User: The target is a PH domain-containing protein from Nonomuraea, possibly just one domain of it: METDTVMDARAWLELLRGELAERGWDAEIRSIRARPHLWIVNPDDRKLNGMVAAQGDHYRWTWGPVLGRAGNVHGVSDKILHVLRGVS

The starting design is this 94-residue minibinder: SKLKEFKKLLDEQYRIVVKEDVGDDDEEGKEFVRSLFELFIELSVKKVAKIKTEYDLLRLVVYIRAKVIKLYEAKVNKGIEITREDVEKEVEKL

Where do they meet?

Model: The binder's third helix runs from the target's Lys79, His82 and Val83, past Pro65 and Trp63, to a loop bearing Lys47, Leu48 and Asn49. Its first helix also leans on Trp63. The structures are predictions, and every verdict on binding is computed from them rather than measured. Each candidate is built from the current lead, initially the starting design, and compared with it.

User: What does D56E/K70L do?

Model: It is predicted to be very damaging. The binder's Glu56 keeps the hydrogen bond to the target's His82, and Leu70 rests on Lys47 as lysine does. Neither explains the drop, though elsewhere the binder loses packing against Trp63, Lys47 and Val87.

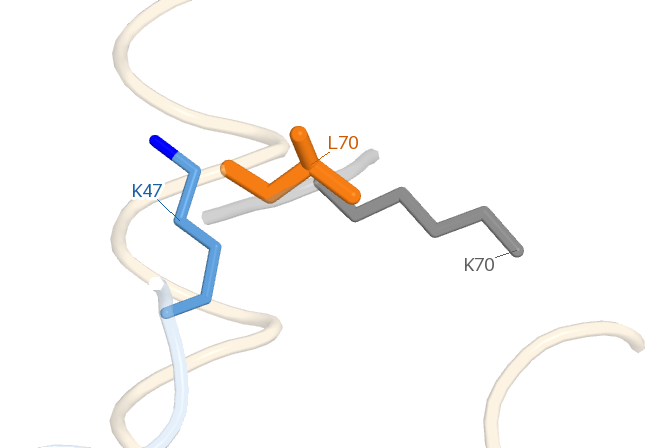
K70L beside the target's Lys47, with the old side chain gray, the new one orange and target residues blue. Throughout, dashed lines are the polar contacts of just the one model drawn; a bond that most other predictions lack is treated as absent in the text.

User: And I16F/E73W?

Model: This candidate is expected to be a much weaker binder, and it has no reliable placement on the target. In the lead, Ile16 touches the target's Trp63 and Glu73 forms a salt bridge with its Lys47. Added bulk or the missing charge could be responsible.

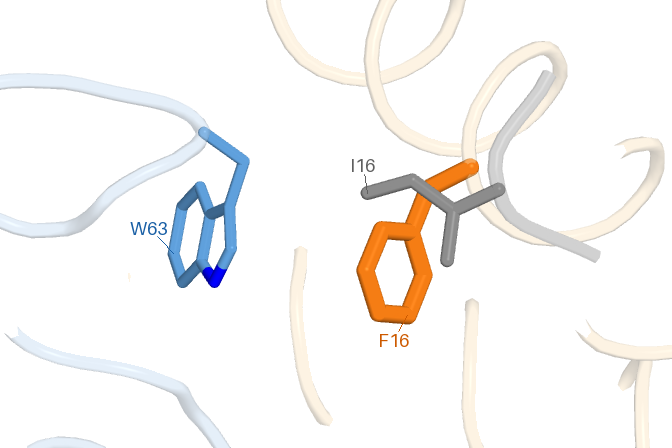
I16F with the target's Trp63.

User: How about Y55H/R59E?

Model: The modelled interaction gets far weaker, leaving the binding position uncertain. The lead's Tyr55 hydrogen-bonds to the target's Lys79 and the backbone of Val66 and Leu67, while both Tyr55 and Arg59 lie against His82 and Val83. Glutamate would remove the like-charge pairing with the target's Arg85, but shorter side chains may cover this patch poorly.

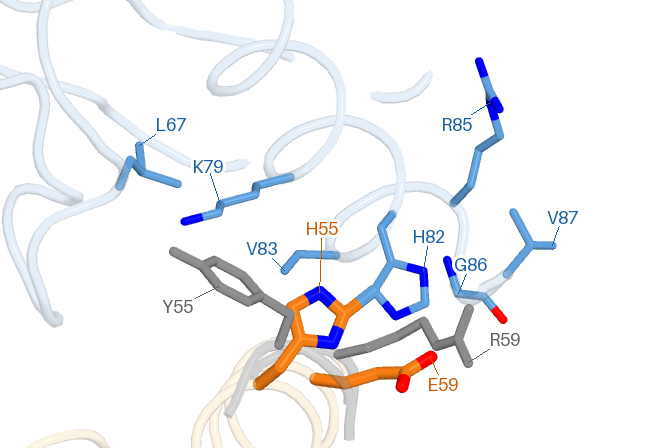
Y55H/R59E near the target's Lys79, His82, Val83 and Arg85.

User: What happens with Q13Y/Y55F?

Model: A much weaker binder is expected. The binder's Tyr13 adds a hydrogen bond to the target's Trp63, but Phe55, lacking a hydroxyl, loses tyrosine's hydrogen bonds and also leaves His82. The binder's Leu9 slips off Trp63 too. The losses may outweigh the gain, though the two changes cannot be separated.

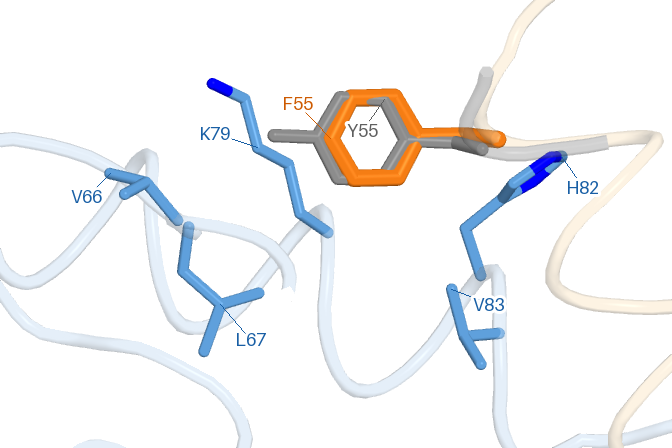
Y55F among the target's Val66, Leu67, Lys79, His82 and Val83.

User: And D56T/R65Q?

Model: The pair is predicted to be severely damaging, and no dependable complex emerges. The lead's Asp56 hydrogen-bonds to the target's His82, and its Arg65 to Asn49, including the backbone. Shorter, uncharged replacements may fail to maintain these links.

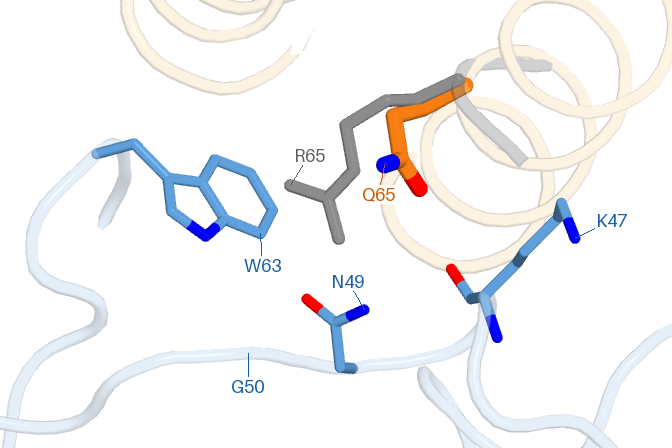
R65Q, laid onto the earlier design's pose, near the target's Lys47, Asn49, Gly50 and Trp63.

User: What about D56S/E73L?

Model: The modelled interaction gets much weaker. Neither new residue holds a steady contact, so the hydrogen bond to the target's His82 and the salt bridge to its Lys47 both disappear. The binder's Arg59 gains backbone hydrogen bonds to His82 and Arg85, apparently without compensating.

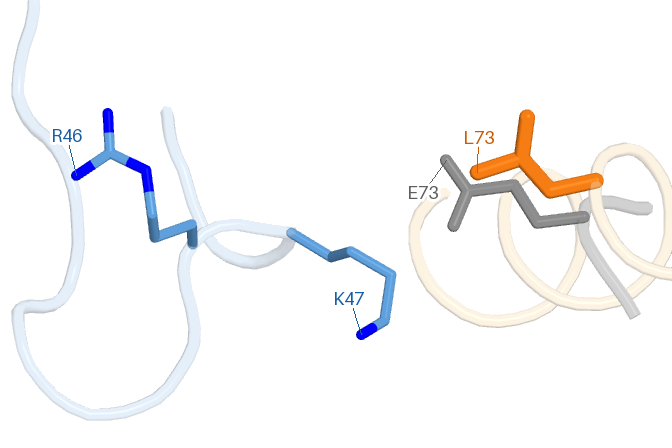
E73L near the target's Arg46 and Lys47.

User: D56E/E73D keeps both charges. How does it fare?

Model: It is expected to be a far weaker binder, with no trustworthy docked arrangement. One acid grows and the other shrinks, so reaching the target's His82 and Lys47 may depend on length as well as charge.

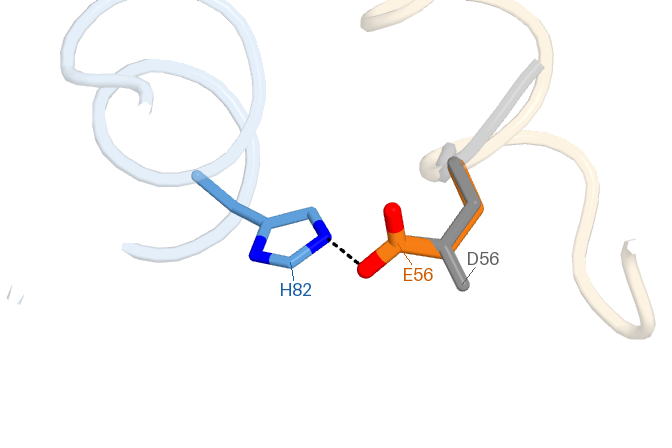
D56E with the target's His82.

User: What does Y55L/R59K do?

Model: It is predicted to be advantageous and becomes the current lead. The binder's Leu55 gives up tyrosine's hydrogen bonds but still packs against the target's Lys79, His82 and Val83. Lys59 hydrogen-bonds to the backbone of His82 and Gly86, and no longer shows arginine's close approach to the positive Arg85. Lysine plausibly suits the exposed carbonyls at this helix end, though the credit belongs to the pair.

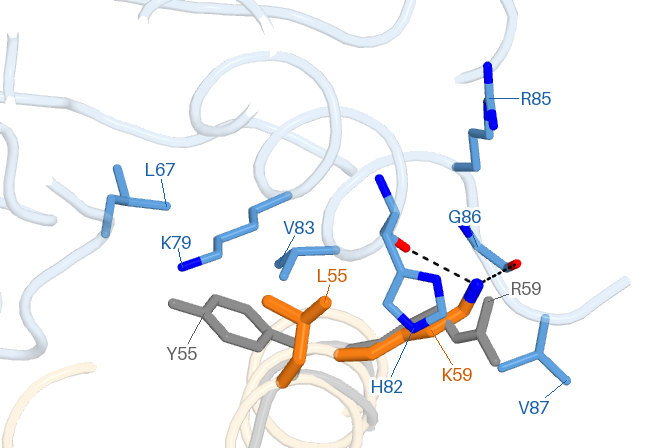
Y55L/R59K near the target's Lys79, His82, Val83, Arg85 and Gly86.

User: And Q13N/L55I on that lead?

Model: The modelled interaction gets weaker. The binder's shorter Asn13 only grazes the target's Trp63, and Glu12 loses its contact there. Ile55 meets the same residues as leucine, so any cost of its different branching is not apparent from the contacts.

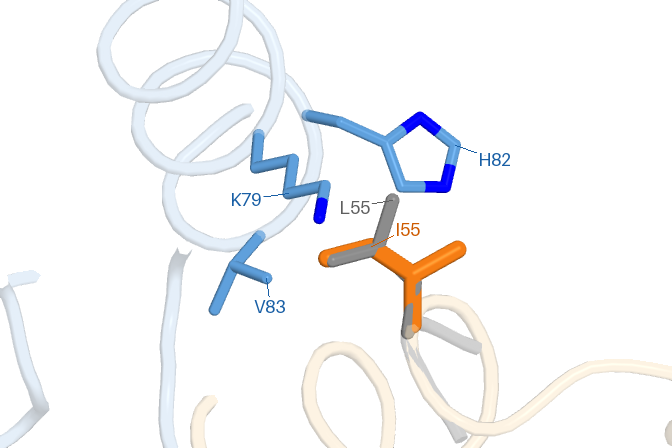
L55I against the target's Lys79, His82 and Val83.

User: How about Q13S/L55Y?

Model: This candidate is expected to be a much weaker binder. The binder's Ser13 has no stable hold on the target's Trp63. The restored Tyr55 touches Lys79 and His82, but misses Val83 and does not recover its original hydrogen bonds. Both patches seem less well covered.

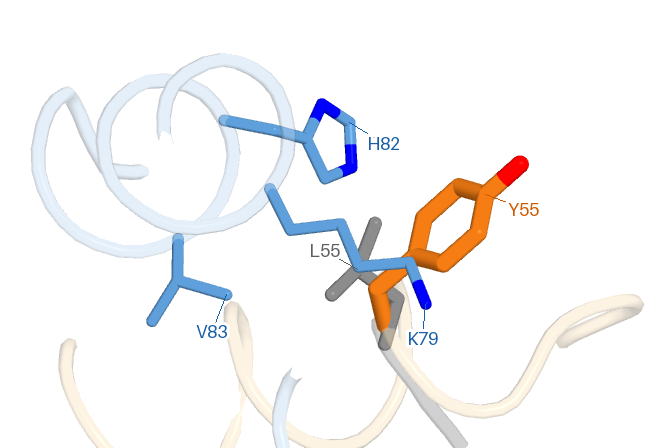
L55Y with the target's Lys79, His82 and Val83.

User: What comes of Q13Y/K70F?

Model: These changes are predicted to be highly damaging. The binder's Tyr13 again packs on and hydrogen-bonds to the target's Trp63, while Phe70 keeps the contact with Lys47. The contacts leave the result unexplained, and show that an extra hydrogen bond guarantees nothing.

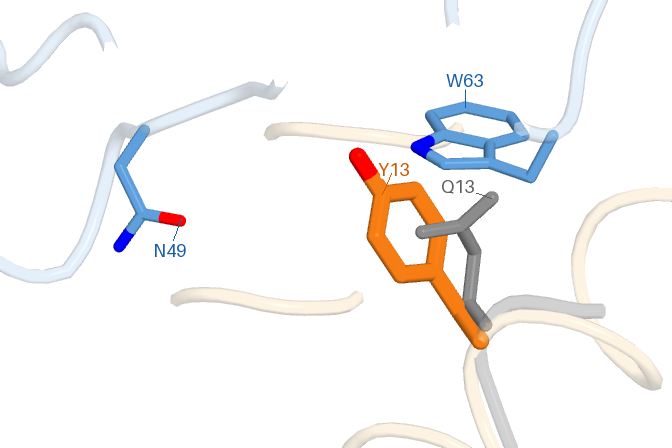
Q13Y near the target's Asn49 and Trp63.

User: And L55I/A66G?

Model: The modelled interaction becomes far weaker. Ile55 again keeps leucine's partners, and the binder's Glu12 again leaves Trp63. The lead's Ala66 nestles against the target's Lys47 and Leu48, whereas glycine only brushes Lys47. Removing that methyl group may cost both packing and helix stability.

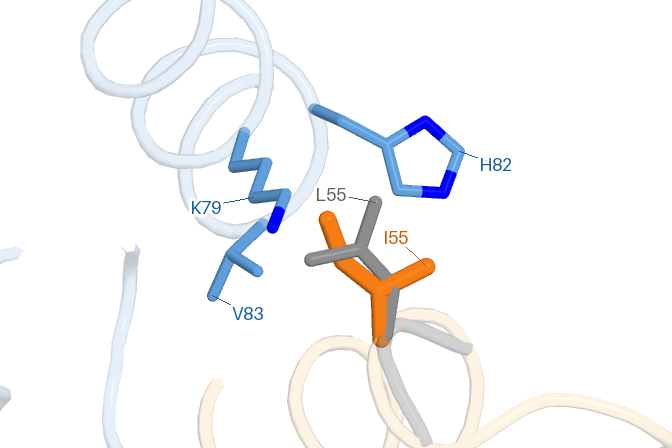
L55I beside the target's Lys79, His82 and Val83.

User: What about I69Q/E73R?

Model: Expect a weaker binder. The binder's Gln69 still lies against the target's Lys47, as isoleucine does, but Arg73 replaces the salt bridge with a positive charge near that lysine. Repulsion is a likely contributor.

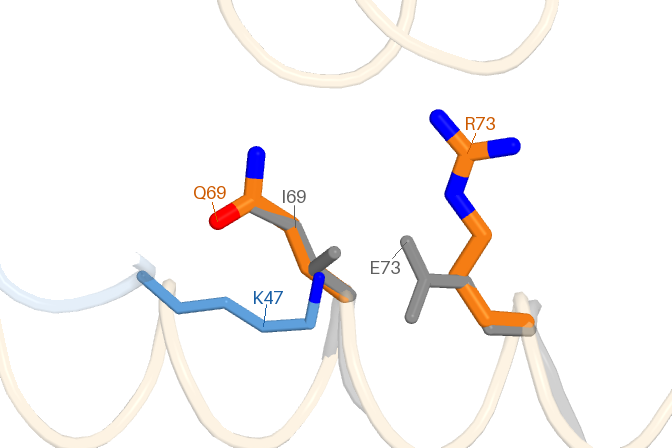
I69Q/E73R around the target's Lys47.

User: How does L58Y/K59I do?

Model: It is predicted to be very damaging. The lead's Leu58 touches the target's Trp63, Pro65 and Val83, but tyrosine keeps only Pro65, suggesting that the ring fits poorly. Ile59 retains the packing but cannot make lysine's side-chain hydrogen bonds. The binder's Asp56 also loses its bond to His82.

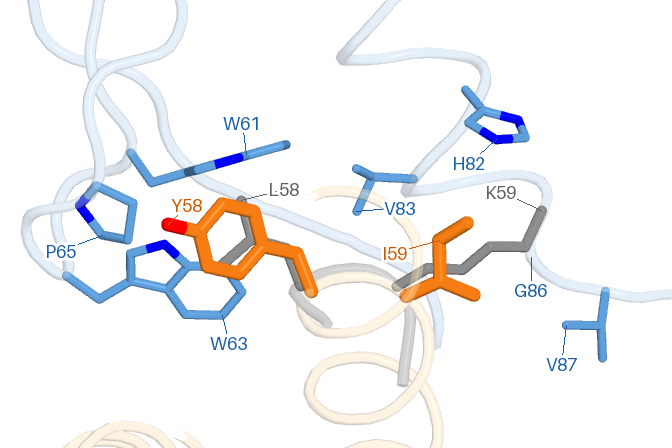
L58Y/K59I near the target's Trp63, Pro65, His82, Val83 and Gly86.

User: And L58I/Y63Q?

Model: The modelled interaction gets stronger, making this the current lead. The binder's Ile58 keeps leucine's three partners and also reaches the target's Trp61. Gln63 trades tyrosine's packing on the target's Val87 for glancing contact with Leu48 and Arg85 through Val87. A better-filled hydrophobic patch is a plausible reason, though neither change appears alone.

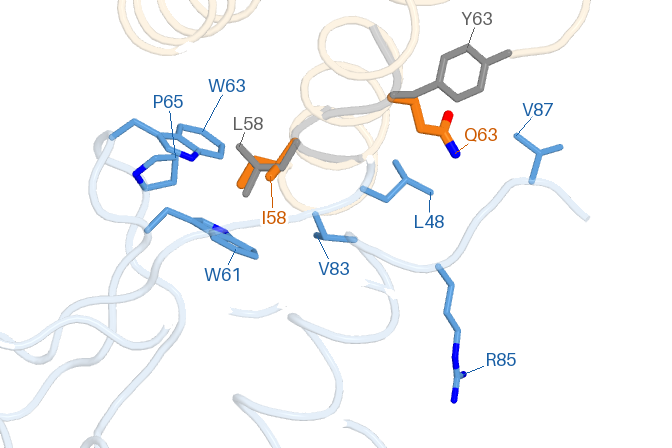
L58I/Y63Q among the target's Leu48, Trp61, Trp63, Pro65, Val83 and Val87.

User: What does E12K/Q13N do to that lead?

Model: It is predicted to be tolerated, with no clear gain, so the lead stays. The binder's Lys12 packs on the target's Trp63, which glutamate only skims, and Asn13 keeps glutamine's contact. The binder's Val61 also reaches the ring, without evident benefit.

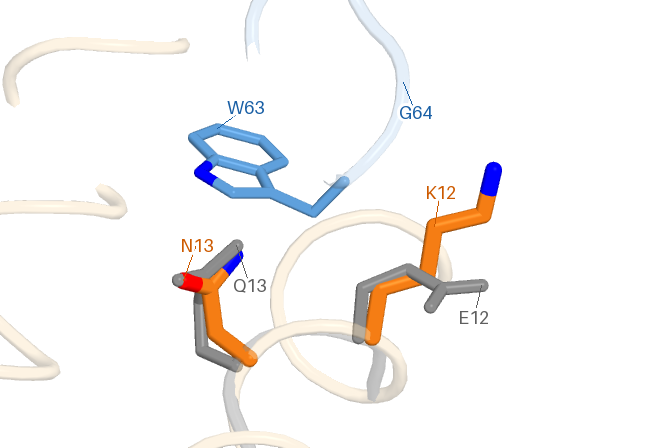
E12K/Q13N beside the target's Trp63 and Gly64.

User: And E12N/Q13D?

Model: This one is expected to be a weaker binder. The binder's Asn12 gains packing on the target's Trp63, but Asp13 loses the steady contact that glutamine has. A short, charged side chain may be a poor neighbour for that ring.

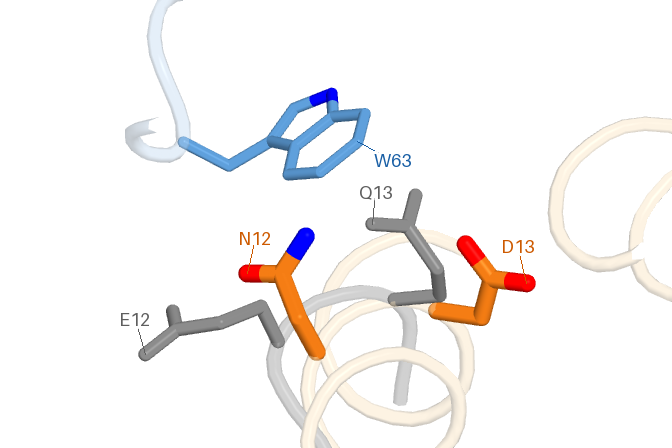
E12N/Q13D near the target's Trp63.

User: How about Q13N/K78G?

Model: The modelled interaction stays about the same, and the lead is kept. The binder's Asn13 still rests on the target's Trp63, while its position 78 has no lasting target contact as lysine or glycine. Asparagine thus seems acceptable in this lead, hinting that Ile55 contributes to the drop with Q13N/L55I, although that candidate has a different parent.

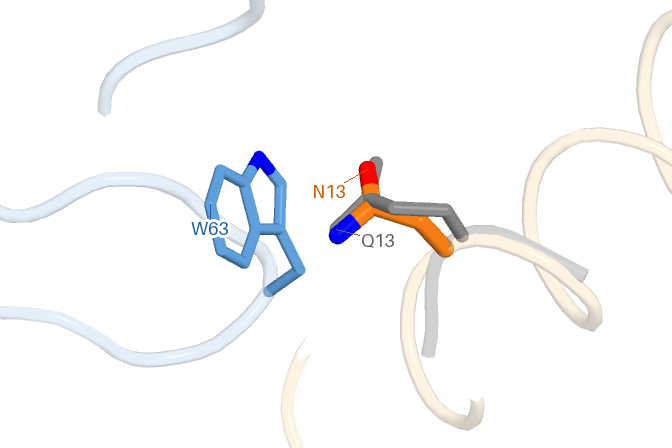
Q13N against the target's Trp63.

User: What about E12K/I69V?

Model: The pair is predicted to be tolerated, but does not displace the lead. The binder's Lys12 goes beyond glutamate's light touch, packing on the target's Trp63 and hydrogen-bonding to its backbone. The smaller Val69 keeps isoleucine's contact with Lys47.

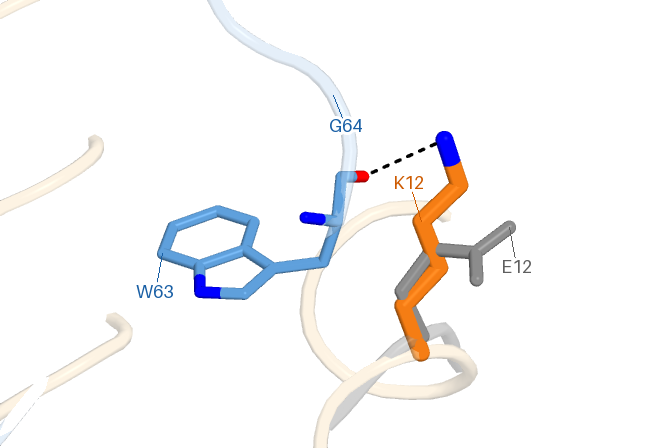
E12K near the target's Trp63 and Gly64.

User: Which design comes out best overall?

Model: The one carrying Y55L/L58I/R59K/Y63Q: SKLKEFKKLLDEQYRIVVKEDVGDDDEEGKEFVRSLFELFIELSVKKVAKIKTELDLIKLVVQIRAKVIKLYEAKVNKGIEITREDVEKEVEKL

It is expected to be a much stronger binder than the starting design, and its interface is predicted with confidence.

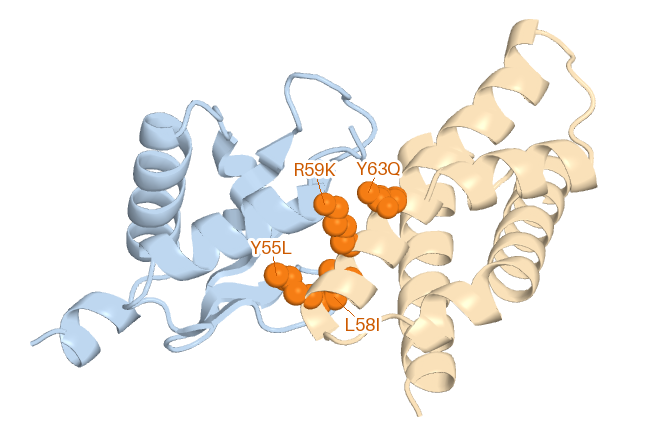
The final complex, with the target pale blue, the binder pale orange and side chains that differ from the start as orange spheres.

User: So what does this target want from a binder?

Model: The predictions favor an aliphatic centre held by polar contacts. On the binder's third helix, that means Leu55 against the target's Lys79, His82 and Val83, Ile58 among Trp61, Trp63, Pro65 and Val83, and Val62 on Trp63 and Val83. Around them, Asp56 hydrogen-bonds to the target's His82, Lys59 to the His82 backbone, and Arg65 to the Asn49 backbone. Glutamine serves at binder position 63 with little contact.

At the target's Lys47, the predictions favor Glu73 for the salt bridge, with Ala66, Ile69 or Val69, and Lys70 packed alongside. From the binder's first helix, Leu9, Ile16 and a neutral amide at 13 cover the target's Trp63, while extra contact from position 12 brings no clear gain.

They disfavor candidates that replace Asp56 or Glu73, even with another acid, introduce aromatic rings at binder positions 13, 16, 55, 58 or 70, or carry Ser13, Asp13, Ile55 or Gly66. Since every change comes paired with another, these preferences are inferences about individual positions.